The starting design is an 82-residue minibinder that lays two helices against its target, an addiction module antidote protein. Every structure and outcome described here is computed from modeled complexes, not measured.

Target sequence: MPIETAPFDAADYLGTPEAQAEYLAAALETGDTADITRALGTLSRARGMSRVAEEAGISRVGLYKAVSENGDPRLSTLLGVARALGLRLTVLPAE

Starting design: QSEEEEQQEVLEKFIEAMKKFMGEELVKEYFDDITEVAASVLLNGGEGFSFTAKEFFEAVKRGDEEAIKKMSEEILAAAKAR

Co-folded model of the target and the binder:
């Protein structure tokens, strides 16, 4: 019997690349570093932290630091993690 | 060179020691959770553990096998609880 009241992890909703991209894009739109690093962390844990670190070319400690509550990753780290997740970052004109 | 590089080296040394005490198969099964818990101790401190970040770092760096074995047991338990 399924347990309907179990808490959902955001990663449970993110089965497609399109949903993952929308999730990260929403975080990026906030402009809040904590929201962005949280989203990267959620997606990275869903794919596997060790795998993402390897594919992004960074250390495991470096990845964990980047996605931590107080993380402030370098731009290269952000881009590398996004690429490891199969995502590309782009820009739109502001309002 | 950097603090992050030292922490990564300590993490890697800990994983190898953990494989020695608990077996490679068990460590492989929980690898992502073990590494995240151990990294969290190094970065954020040892809240919830019988040891501090400094104690963990120094024990691993000096190769204190008895201390590492005890810390491994706590880290594995935390990893399994995830």
């Amino acid at each position: 019997m399924p347990i309907e009241t179990a808490p959902f992890d955001a990663a449970d909703y993110l089965g497609t690349p399109e949903a993952q991209a929308e999730y990260l894009a929403a975080a990026l739109e906030t402009g809040d570093t904590a929201d962005i690093t949280r989203a990267l962390g959620t997606l990275s844990r869903a794919r596997g932290m060790s795998r993402v670190a390897e594919e992004a070319g960074i250390s495991r400690v470096g990845l964990y630091k980047a996605v931590s509550e107080n993380g402030d990753p370098r731009l290269s780290t952000l881009l590398g993690v996004a690429r490891a997740l199969g995502l590309r970052l782009t820009v739109l004109p502001a309002e | 060179q950097s603090e992050e590089e030292e922490q990564q080296e300590v993490l890697e040394k800990f994983i190898e020691a953990m494989k020695k005490f608990m077996g490679e198969e068990l460590v492989k099964e929980y690898f992502d959770d073990i590494t995240e818990v151990a990294a969290s101790v190094l970065l954020n401190g040892g809240e919830g553990f019988s040891f501090t970040a400094k104690e963990f770092f120094e024990a691993v760096k000096r190769g204190d096998e008895e201390a590492i074995k005890k810390m491994s047991e706590e880290i594995l338990a935390a990893a399994k609880a995830r």

On the binder's first helix, E4, Q7, Q8 and L11 gather around target residues S59 to V61. On its second helix, F31, D32 and T35 meet target G48, S50 and R60, while E36, A39, S40 and L43 surround target Y64.

## Step 1: F31Q

Binder F31 rests against target S50 and R60. Relative to the working design, initially the starting sequence, F31Q gives a poorer predicted binder. The variant has no reliable placement, but glutamine probably cannot replace the ring's broad packing surface.

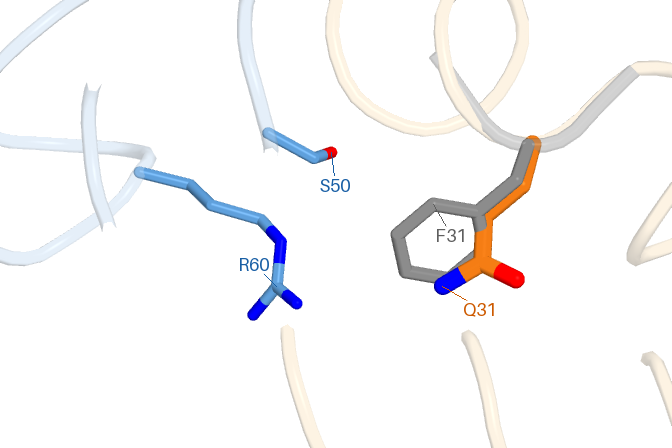
F31Q is overlaid on the earlier pose, with the old side chain gray, the new one orange, and target S50 and R60 blue. In every panel, a dashed line is a polar contact in that particular model; the text goes by what most predictions agree on, which may be fewer bonds.

## Step 2: D32K

Binder D32 touches target G48 and hydrogen-bonds to target S50, including its backbone. With D32K, predicted binding falls sharply, and the pose is uncertain. Lysine cannot accept hydrogen bonds as aspartate does, and its positive charge may suit this arginine-bearing surface poorly.

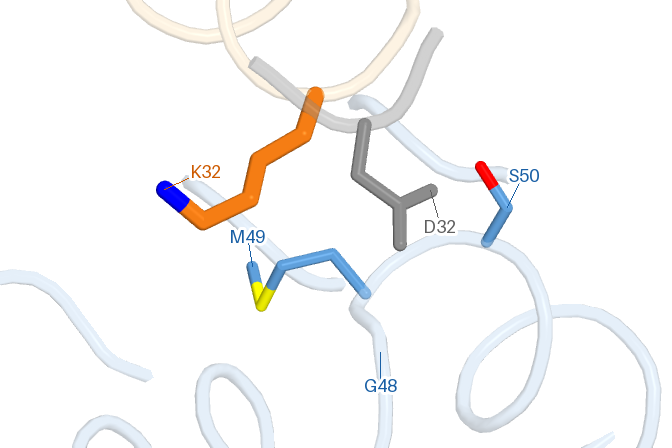
D32K is shown with target G48, M49 and S50.

## Step 3: E36K/N44Y

Binder E36 forms a salt bridge with target R45 and packs against both it and Y64, while binder N44 only grazes that tyrosine. The prediction for E36K/N44Y comes out far worse than the working design, with no dependable pose. Repulsion between the lysine and target R45 is a plausible cause, though the two substitutions cannot be separated.

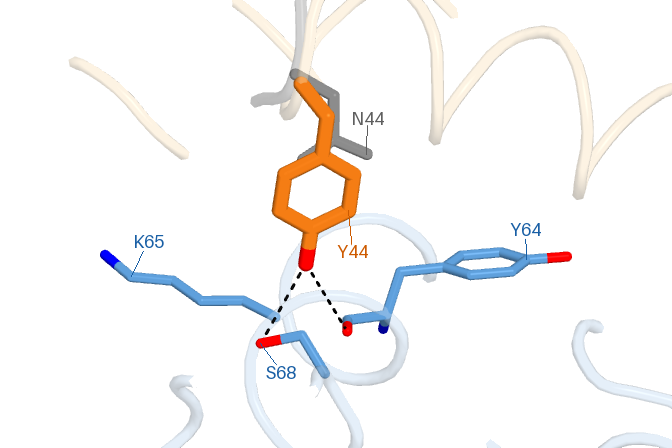
N44Y is shown with target Y64, K65 and S68.

## Step 4: A39R

The methyl group of binder A39 lies against target Y64. Once A39R is made, binding is expected to decrease greatly. The new contacts are unresolved, but arginine is probably too large for a spot where the helix passes so close to the ring.

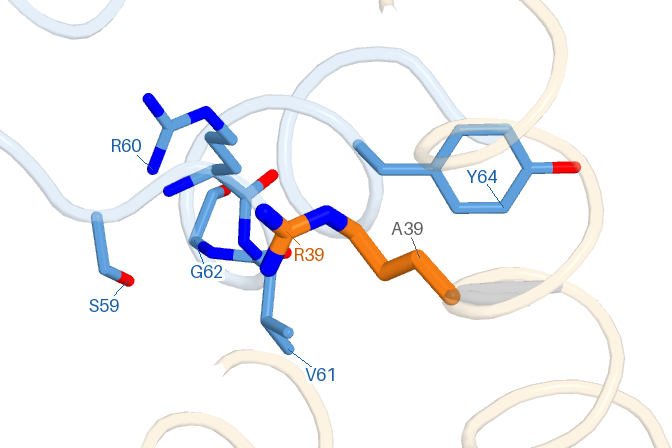
A39R is overlaid on the earlier pose beside target S59, R60, V61, G62 and Y64.

## Step 5: F31M

This substitution puts a flexible hydrophobic chain where binder F31 meets target S50 and R60. Relative to the working design, F31M makes a poorer predicted binder, without a settled pose. Hydrophobicity alone seems insufficient to replace the flat ring.

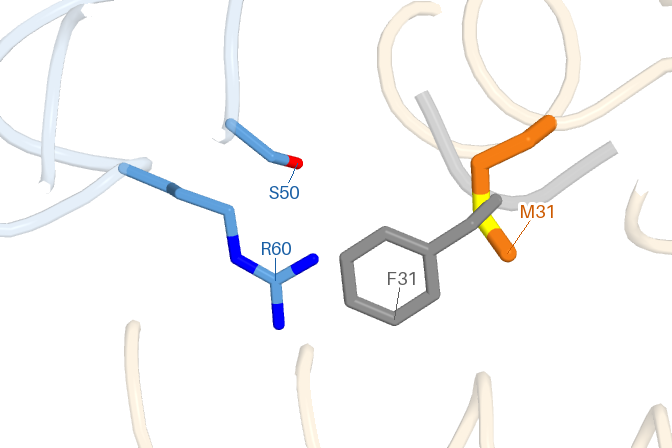
F31M is shown with target S50 and R60.

## Step 6: E36M/L43Q

Binder E36 pairs with target R45, and binder L43 nestles against target V61, Y64 and K65. E36M/L43Q sends predicted binding steeply down, leaving the placement in doubt. One substitution removes a charge pair and the other makes a hydrophobic contact polar, so either could be responsible.

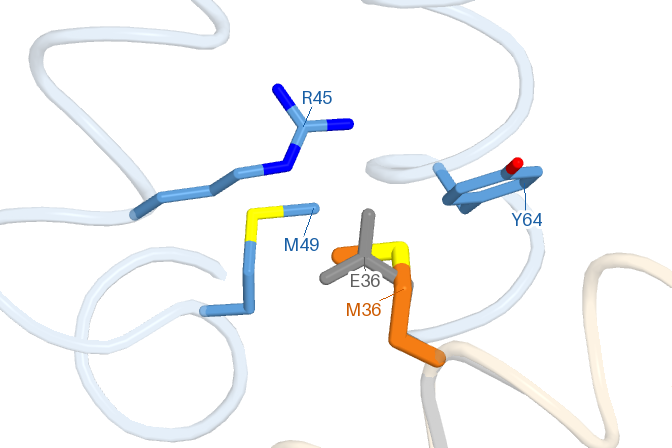
E36M is overlaid on the earlier pose beside target R45, M49 and Y64.

## Step 7: F31D/F49L

Binder F31 contacts target S50 and R60, whereas binder F49, in a loop, has no consistent target contact. F31D/F49L is predicted to be about equivalent to the working design and is not carried forward.

The new D31 forms a salt bridge with target R60, while binder L49 still has no steady partner. Binder E36 also loses its packing against target R45. The charge pair may offset the lost packing, which neutral glutamine and methionine could not do in the same way.

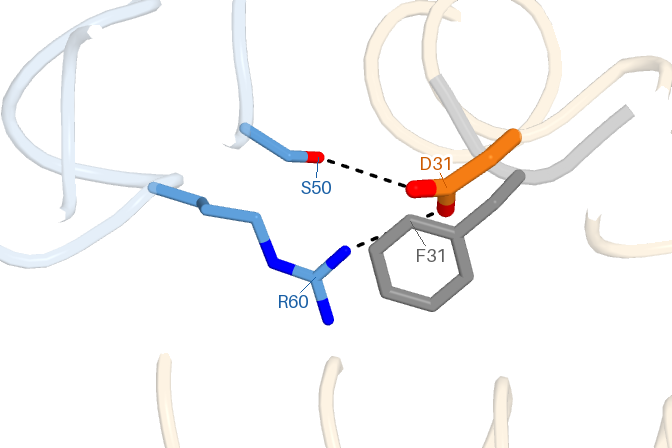
F31D is shown with target S50 and R60.

## Step 8: D32L/A39V

Binder D32 hydrogen-bonds to target S50, and binder A39 sits against target Y64. With D32L/A39V in place, binding is expected to drop far below the working design. No trustworthy pose emerges. Leucine cannot make aspartate's hydrogen bonds, and branched valine may crowd the tyrosine, but their shares of the loss are unknown.

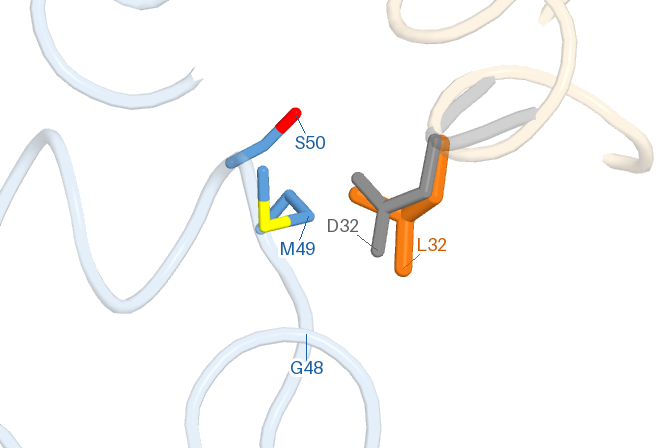
D32L is overlaid on the earlier pose beside target G48, M49 and S50.

## Step 9: L11I/E36W

Binder L11 touches target V61, and binder E36 lies against target R45 and Y64. Compared with the working design, L11I/E36W gives a much poorer predicted binder whose position is unclear. Tryptophan adds bulk and removes the charge that pairs with target R45, a likely cost, although isoleucine's different branching could also matter.

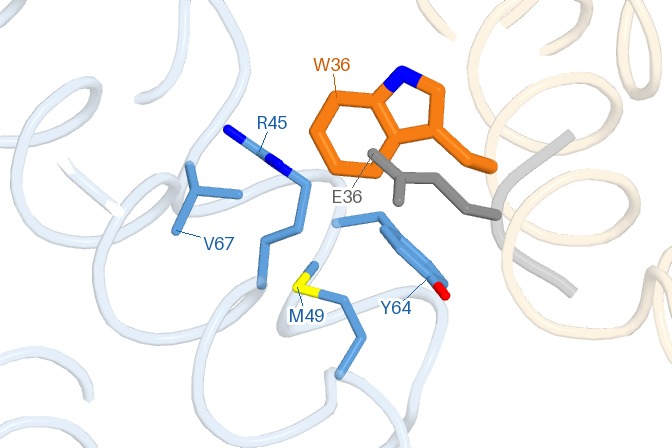
E36W is shown with target R45, M49, Y64 and V67.

## Step 10: E36I

Here binder E36, the salt-bridge partner of target R45, changes alone. With E36I, predicted binding is far down, and the complex cannot be modeled with confidence. Every variant lacking this glutamate has fared badly, which suggests that its charge and reach matter more than hydrophobic contact does.

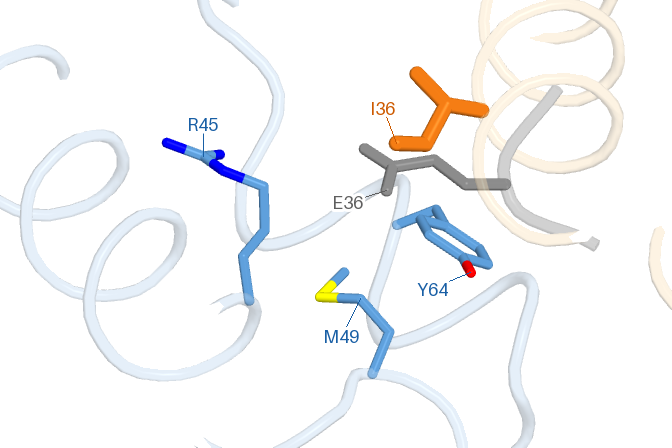
E36I is shown with target R45, M49 and Y64.

## Step 11: D32H/S40F

Binder D32 hydrogen-bonds to target S50, while binder S40 touches and hydrogen-bonds to target Y64. For D32H/S40F, the computed result is far worse than the working design. No firm arrangement is found. Both substitutions replace small polar groups with rings, possibly disrupting hydrogen bonds and crowding the interface.

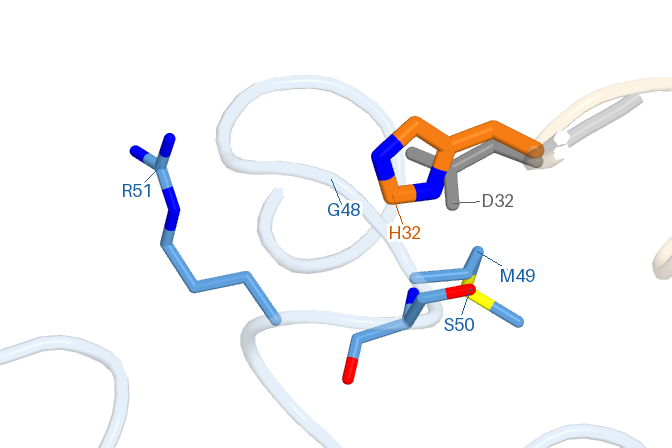
D32H is overlaid on the earlier pose beside target G48, M49, S50 and R51.

## Step 12: D32G/T35E

Binder D32 engages target G48 and S50, and binder T35 simply leans on target R60. Once D32G/T35E is introduced, binding is expected to increase, and this variant becomes the working design.

The new E35 packs against target R60 and Y64, making a salt bridge to the first and a hydrogen bond to the second. Binder E12 now pairs with target R60 too. Meanwhile, binder G32 gives up aspartate's contacts and only brushes target Y64, and binder F31 and E36 stop packing against target R60 and R45, respectively. The new polar contacts probably outweigh these losses, though neither substitution is tested alone.

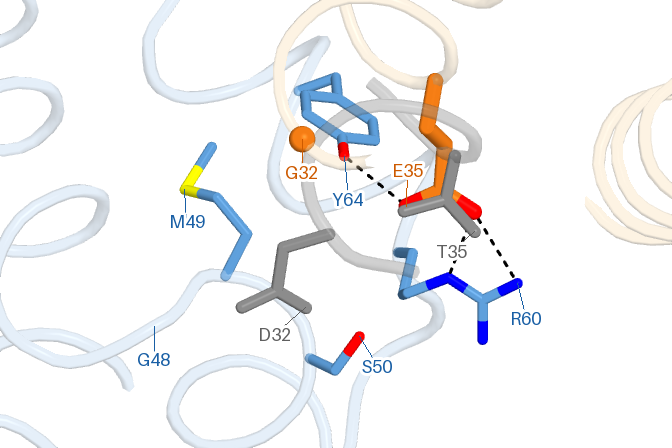
D32G/T35E is shown with target G48, M49, S50, R60 and Y64.

## Step 13: E12D/G32D

Binder E12 reaches target R60 from the first helix, while binder G32 hardly meets target Y64. Relative to the working design, E12D/G32D makes a better predicted binder, and both substitutions are kept.

Binder D12 retains the salt bridge. The restored D32 touches target M49 and hydrogen-bonds to the backbone of M49 and S50, as well as the S50 side chain. Elsewhere, binder E4 pairs with target K65 and binder F31 regains its contact with R60. Binder Q8 now packs against target R60 instead of S59, losing its hydrogen bond to the R60 backbone. Recovering aspartate's hydrogen bonds at position 32 plausibly explains the gain, but the shorter acid at position 12 may contribute.

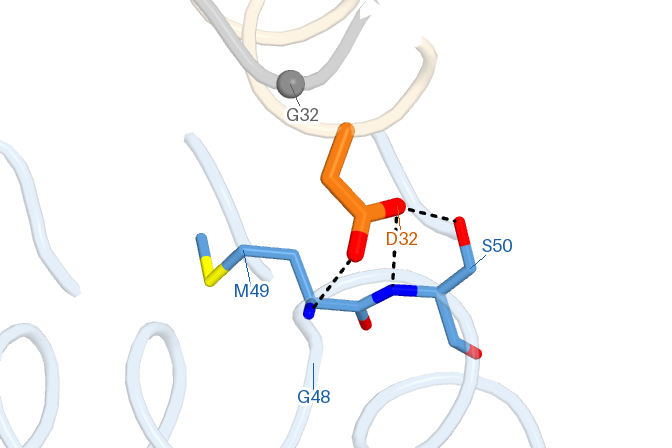
G32D is shown with target G48, M49 and S50.

## Step 14: D32V/E35W

Binder D32 holds target M49 and S50, and binder E35 links target R60 and Y64. D32V/E35W takes predicted binding far below the working design, with no credible pose. Losing both carboxylates probably dismantles both sets of polar contacts, and tryptophan may also be hard to accommodate.

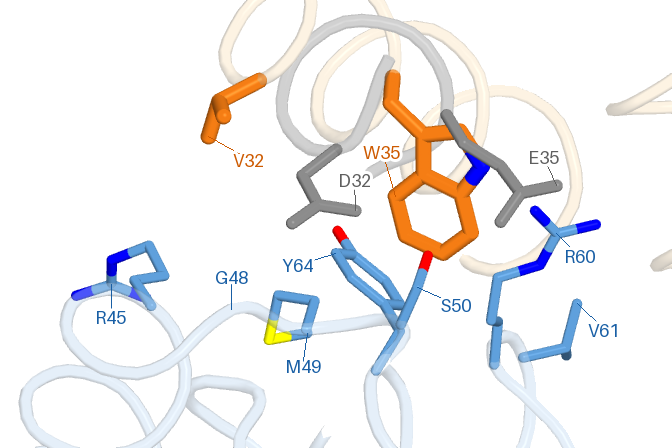
D32V/E35W is shown with target R45, G48, M49, S50, R60, V61 and Y64.

## Step 15: E35D

This substitution shortens binder E35, which contacts target R60 and Y64, by one methylene group. Against the working design, E35D is predicted to be better, and it is carried forward.

Binder D35 keeps the same packing, salt bridge and hydrogen bond. Binder Q8 recovers its contact with target S59 and its hydrogen bond to the R60 backbone, while binder D32 no longer packs against target M49. The shorter acid may let the helices seat more comfortably, although the contacts do not clearly explain the gain.

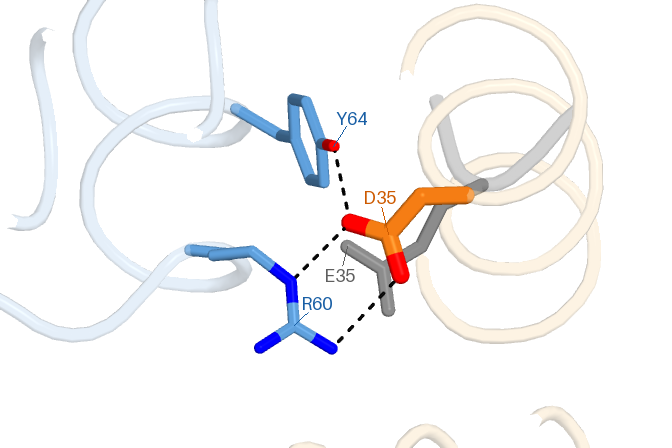
E35D is shown with target R60 and Y64.

## Step 16: Q7F/Q8Y

Binder Q7 and Q8 both touch target V61, and Q8 also contacts target S59 and hydrogen-bonds to the backbone of R60 and V61. With Q7F/Q8Y, binding is expected to decrease greatly, so the working design stands. The variant's pose is unreliable, but the two rings may crowd this stretch and forfeit the backbone hydrogen bonds.

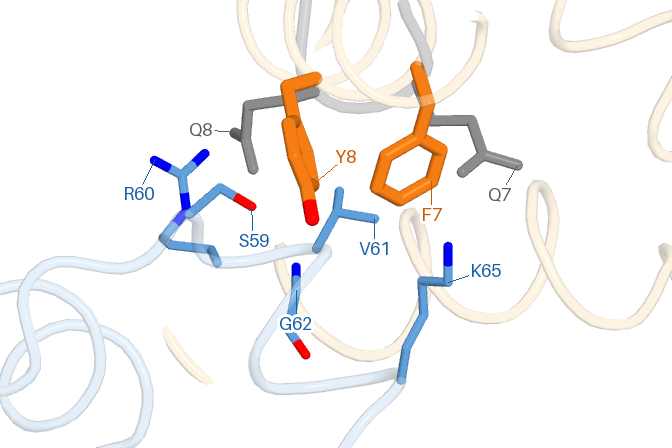
Q7F/Q8Y is overlaid on the earlier pose beside target S59, R60, V61, G62 and K65.

## The final design

The best design comes from step 15. It differs from the start only by E12D/T35D, yet it is predicted to bind far better, with a confidently modeled interface.

Final sequence: QSEEEEQQEVLDKFIEAMKKFMGEELVKEYFDDIDEVAASVLLNGGEGFSFTAKEFFEAVKRGDEEAIKKMSEEILAAAKAR

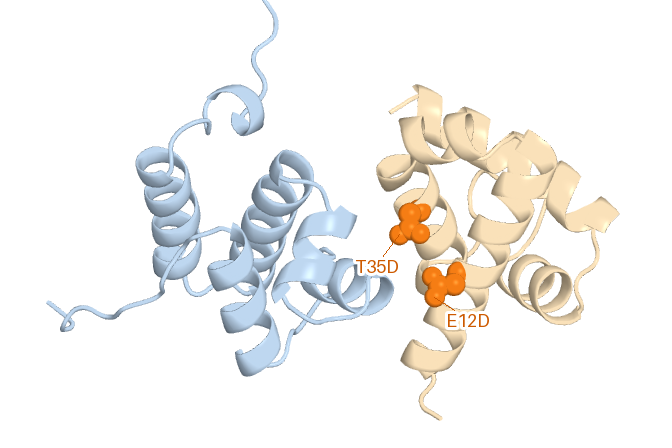
The final complex shows the target in pale blue and the binder in pale orange, with the E12D/T35D side chains as orange spheres.

The predictions favor acidic binder side chains facing the target's basic and polar groups. Short aspartates at binder positions 12 and 35 share target R60, with D35 also bonding to target Y64. Binder E36 pairs with target R45, and binder E4 with target K65. At binder position 32, aspartate suits the backbone of target M49 and S50, although glycine is tolerated alongside T35E.

Around these charges, the models favor close packing. Binder Q7, Q8 and L11 cover target V61, with Q8 hydrogen-bonding to the target backbone, while the binder's small A39 and hydrophobic L43 fit against target Y64. Binder position 31 does better with phenylalanine than with glutamine or methionine, and aspartate is a possible alternative. The predictions argue against removing the acid at binder position 36 or placing long, positive side chains at 32 or 39. Less certainly, because those substitutions come in pairs, they also disfavor bulky rings in place of the binder's polar interface residues.